Client: The target is a four-helix bundle copper-binding protein from Streptomyces.

Target sequence: MLQTRELFDSLASRADHLDNQILAATADALSQCEQAVTACATGMLAEKEADELRVAINRDLDCADVASATRRVLTRGTDADHRLLTTQLEACTLACERSHELCSQHARHHEHCRLCSQATERAITACHKVLQALRP

Starting minibinder: ERYFFFVELYSEEELREIQRLFRRLGLPPGHVLRSENGGENGAPYLFYAYFTSPAALAEADRLAARLRRRHERAVAAR

Consultant: Every structure and outcome here reflects a computer prediction of the interface, not a laboratory measurement.

Client: Binder Y48, on the third strand, hydrogen-bonds to target E97 and rests against target H128. Tell me if Y48K compromises binding.

Consultant: It doesn't; predicted binding is far stronger, and this variant becomes the current lead. Lysine forms a salt bridge with E97 and adds a hydrogen bond to H128 while still lying against it. Pairing opposite charges probably helps.

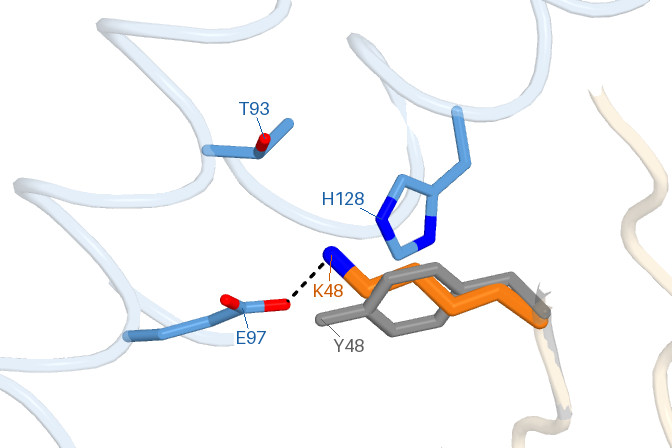
Y48K beside target T93, E97 and H128, with the old side chain gray, the new one orange and target residues blue. Each close-up shows one of several predicted models, with close polar atoms joined by dashes; the text follows the consensus of the predictions, so the two can differ.

Client: Binder loop residue S35 hydrogen-bonds to target E121. Sort S35D into stronger, weaker or unchanged.

Consultant: Weaker, by prediction, so serine stays. Aspartate touches E121 but likely repels it, putting a negative charge where the hydrogen bond was.

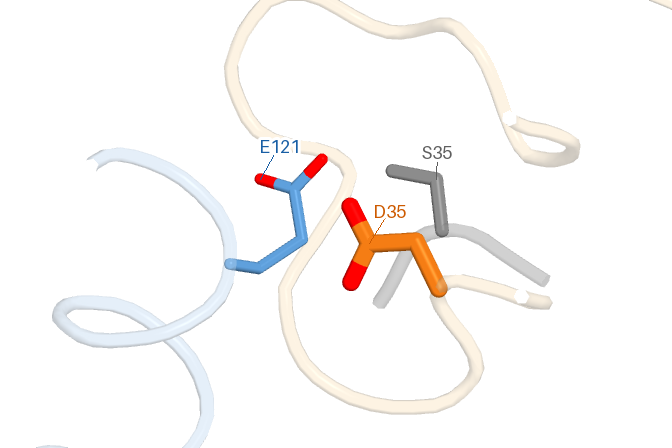
S35D beside target E121.

Client: Next door, binder E36 hydrogen-bonds to target S117 and, through its backbone, to target E121, whose charge sits near its own. Does E36V undermine the current lead?

Consultant: No, it is predicted to build on it, and the change is kept. Valine retains the backbone bond and nestles against target S104 and S117. Relieving repulsion with E121 plausibly outweighs the lost side-chain bond.

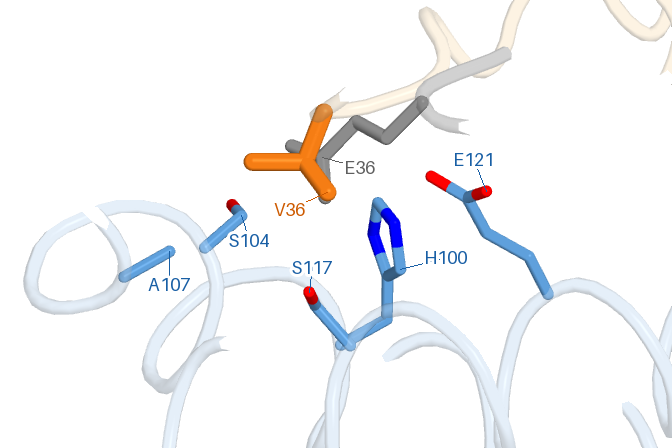
E36V with target H100, S104, A107, S117 and E121.

Client: On the binder's first strand, F4 contacts target H128, L131 and Q132, with a backbone bond to R135, while E8 pairs with target K129. Does F4L plus E8D make the binder stickier?

Consultant: No, far less sticky in the prediction, so both are dropped. The variant has no reliable placement on the target. Shorter side chains may fail to reach their partners, but neither change can be blamed alone.

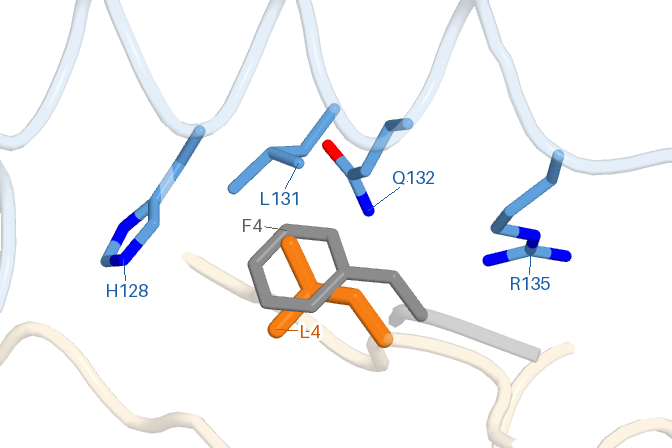
F4L with target H128, L131, Q132 and R135.

Client: On that strand, binder F6 lies against target T125, H128 and K129, with a backbone bond to Q132. Tell me if F6Y compromises binding.

Consultant: No, modelled binding is about the same, and F6 stays. Tyrosine keeps those contacts except T125, suggesting that the shared aromatic ring does most of the work.

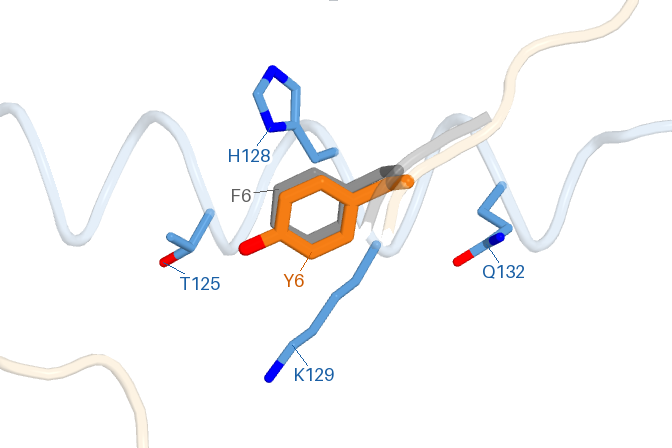
F6Y with target T125, H128, K129 and Q132.

Client: Binder L33, on the second strand, touches target H100. Is L33Y stronger, weaker or unchanged?

Consultant: Predicted weaker, so leucine remains. Tyrosine trades H100 for contact and a hydrogen bond with target E97. Its bulk may suit this spot poorly, though the contacts alone don't explain the decline.

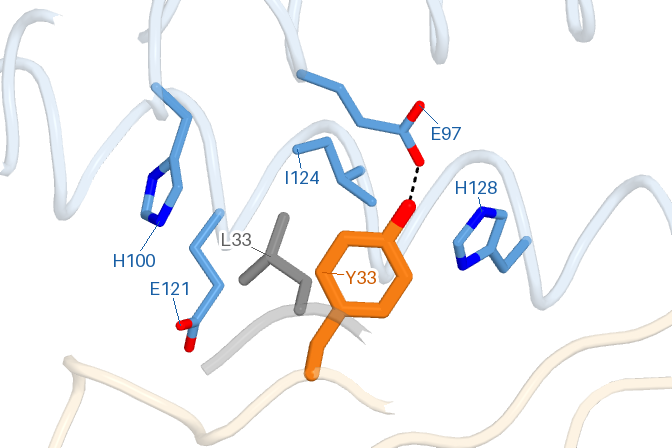
L33Y with target E97, H100, E121, I124 and H128.

Client: Binder F4 sits against target H128, L131 and Q132, and binder K48 engages target E97 and H128. Does F4T with K48Q undermine the current lead?

Consultant: Yes, computed binding weakens, and neither is kept. Threonine loses H128, and glutamine loses the E97 salt bridge. Among other shifts, binder E8 loses its bridge to target K129. Either change could be responsible.

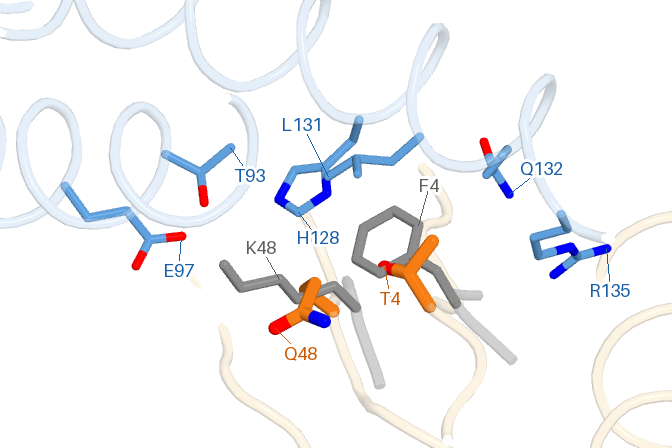
F4T and K48Q with target T93, E97, H128, L131, Q132 and R135.

Client: Binder F51, on the third strand, and L67, on the second helix, make no lasting target contact. Does F51I with L67F make the binder stickier?

Consultant: Yes, it is predicted to be stickier, and both join the current lead. Neither new residue steadily touches the target. They might adjust the binder's own fold, but the contacts give no explanation, and the credit can't be divided.

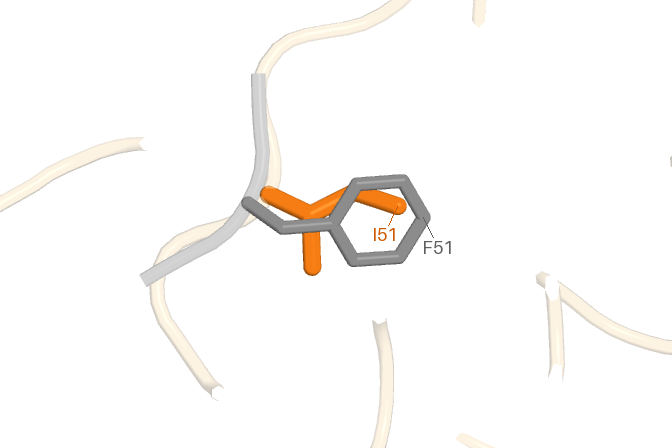
F51I, with no target residue near enough to draw.

Client: Binder E12, on the first helix, has no regular partner on the target. Tell me if E12D compromises binding.

Consultant: No, predicted binding is intact but no better, so E12 stays. Aspartate keeps the charge and also stays off the target, probably explaining the tie.

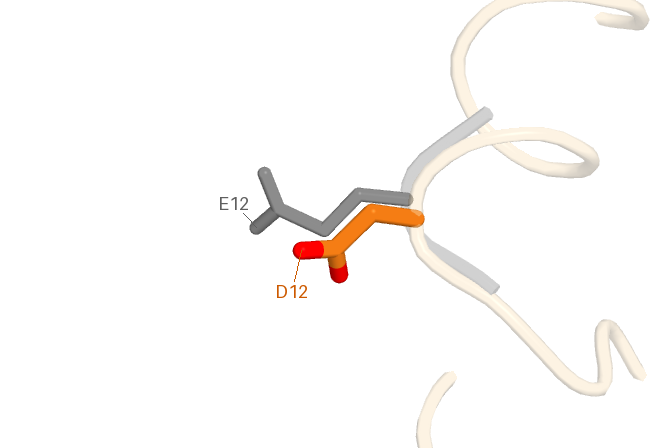
E12D, with no target residue in drawing range.

Client: Back to binder F6, which covers target T125, H128 and K129. Sort F6T into stronger, weaker or unchanged.

Consultant: Far weaker as modelled, and it is discarded. Threonine touches target H128 and Q132 but loses T125, K129 and the backbone bond. Binder E8's salt bridge and binder K48's hydrogen bond to H128 also vanish, so the ring may steady neighboring contacts.

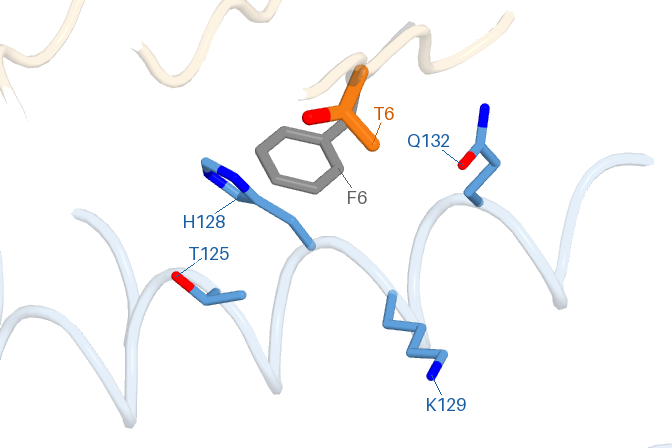
F6T with target T125, H128, K129 and Q132.

Client: Does F6N, replacing that same ring with a polar amide, undermine the current lead?

Consultant: Yes, predicted binding falls sharply, so F6 remains. No dependable bound arrangement emerges from which to read contacts. Asparagine presumably cannot supply the ring's broad packing surface.

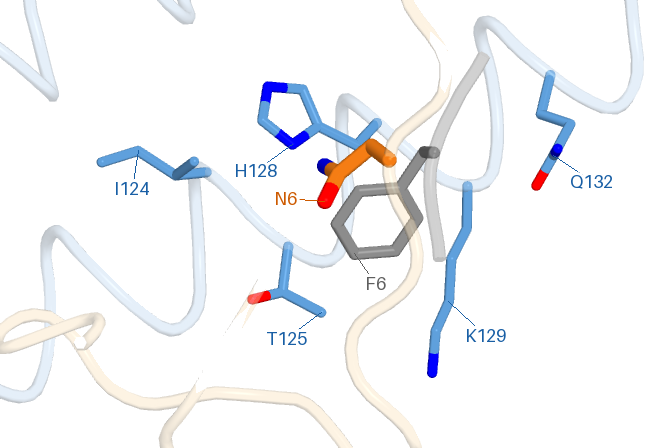
F6N laid onto the earlier design's pose, with target I124, T125, H128, K129 and Q132.

Client: Binder V36 now touches target H100, S117, Q118 and E121. Does V36E make the binder stickier?

Consultant: No, less sticky by prediction, and valine stays. Glutamate regains the S117 hydrogen bond but again brings negative charge near E121, which loses its contact with binder L46. This supports repulsion as the explanation.

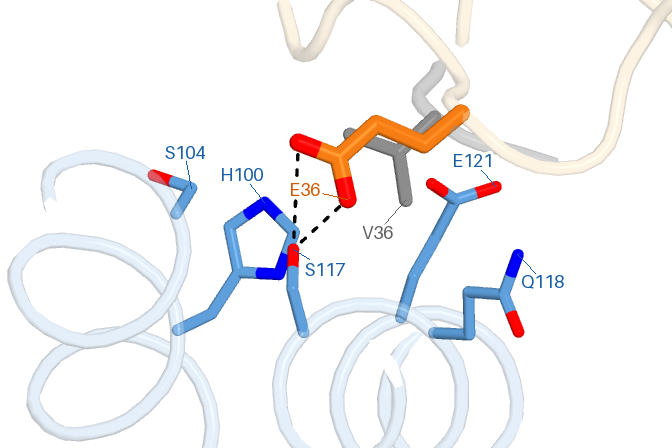
V36E with target H100, S104, S117, Q118 and E121.

Client: Binder F4 meets target H128, L131 and Q132. Tell me if adding a hydroxyl through F4Y compromises binding.

Consultant: Yes, modelled binding is severely compromised, so F4 is retained. Tyrosine keeps those contacts, hydrogen-bonds to H128 and leans on target R135. However, binder K48 loses its hydrogen bond to H128, and binder L46 leaves target E121. The hydroxyl may compete with K48 or nudge the binder out of position.

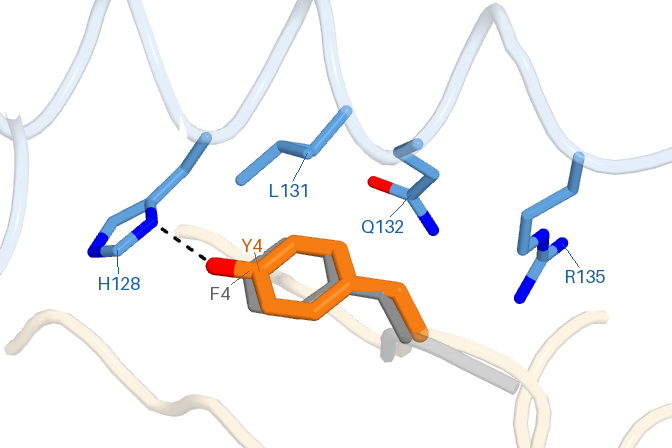
F4Y with target H128, L131, Q132 and R135.

Client: Binder F6 spans target T125, H128 and K129, while binder loop residue N37 hydrogen-bonds to target Q118 and E121. Is F6L with N37S stronger, weaker or unchanged?

Consultant: Far weaker in the prediction, and neither carries forward. Leucine loses T125 and K129, serine finds no stable partner, and binder V36 parts from target H100, S117 and Q118. Both strand and loop seem to loosen, though each change's share is unknown.

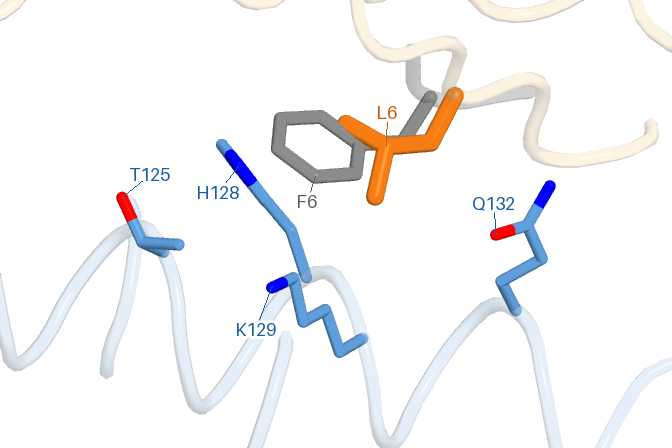
F6L with target T125, H128, K129 and Q132.

Client: Neither binder E12 nor A56, on the second helix, consistently reaches the target. Does E12D with A56D undermine the current lead?

Consultant: No, it is predicted to keep pace, without replacing it. Neither aspartate engages the target, so the added charge probably lies too far away to matter.

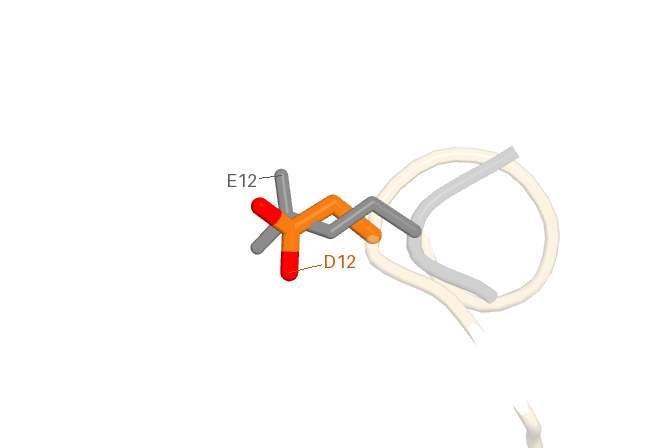
E12D, with no target residue close enough to show.

Client: Binder E14, like E12, is on the first helix without persistent target contact. Does E12D with E14S make the binder stickier?

Consultant: No, about equally sticky as computed, so the current lead stands. Both replacements stay clear of the target, which likely explains the tolerance.

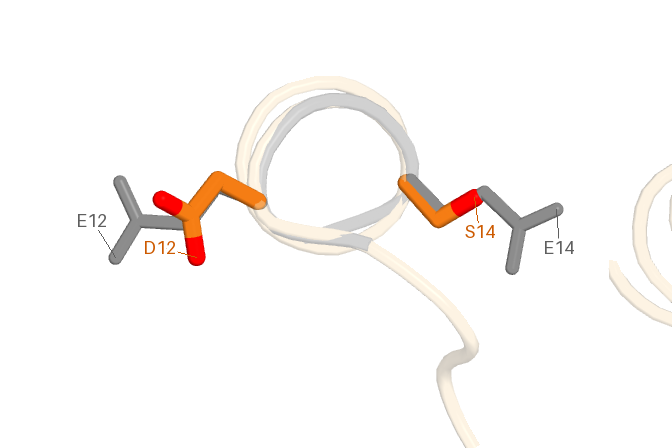
E12D and E14S, with no target residue near enough to appear.

Client: Binder S35 hydrogen-bonds to target E121, and binder F6 rests on target T125, H128 and K129. Tell me if F6L with S35Y compromises binding.

Consultant: Yes, predicted binding is much weaker, and both are rejected. Tyrosine touches E121 without the hydrogen bond, and leucine again misses T125 and K129. Binder E8's salt bridge and some binder V36 packing also disappear. That fits a need for a ring at position 6, but no variant isolates F6L.

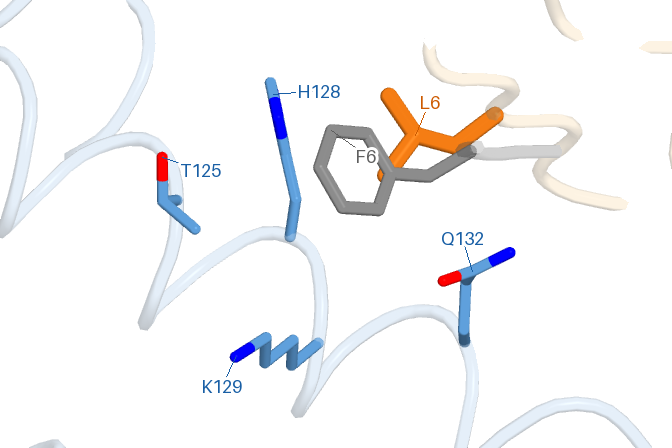
F6L beside target T125, H128, K129 and Q132.

Client: Which design is best overall?

Consultant: The one carrying Y48K, E36V, F51I and L67F. It is predicted to bind far better than the start, with a confidently modelled interface.

Final sequence: ERYFFFVELYSEEELREIQRLFRRLGLPPGHVLRSVNGGENGAPYLFKAYITSPAALAEADRLAARFRRRHERAVAAR

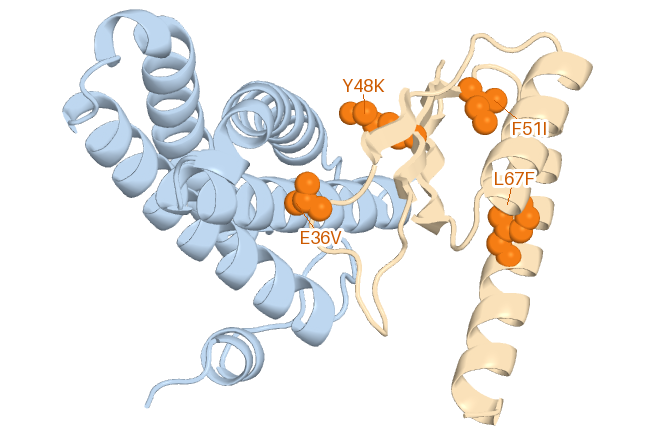
The whole final complex, with the target pale blue, the binder pale orange and side chains that differ from the start as orange spheres.

Client: What does this target want from a binder?

Consultant: The predictions favor aromatic rings against the target helix around H128: phenylalanine at binder position 4, and phenylalanine or tyrosine at 6. They favor lysine at 48, linking target E97 and H128. Near target E121, they prefer an uncharged binder loop, with S35 and N37 making hydrogen bonds and V36 supplying packing.

Binder R2, E8 and D61 add salt bridges to target E90, K129 and R135, respectively, although none is tested alone. Away from the interface, binder I51 and F67 are favored as a pair, while the changes at 12, 14 and 56 matter little.

The predictions argue against acidic side chains at binder positions 35 and 36, small polar ones at 6, and tyrosine at 4 or 33, where a new hydrogen bond comes at the expense of existing contacts.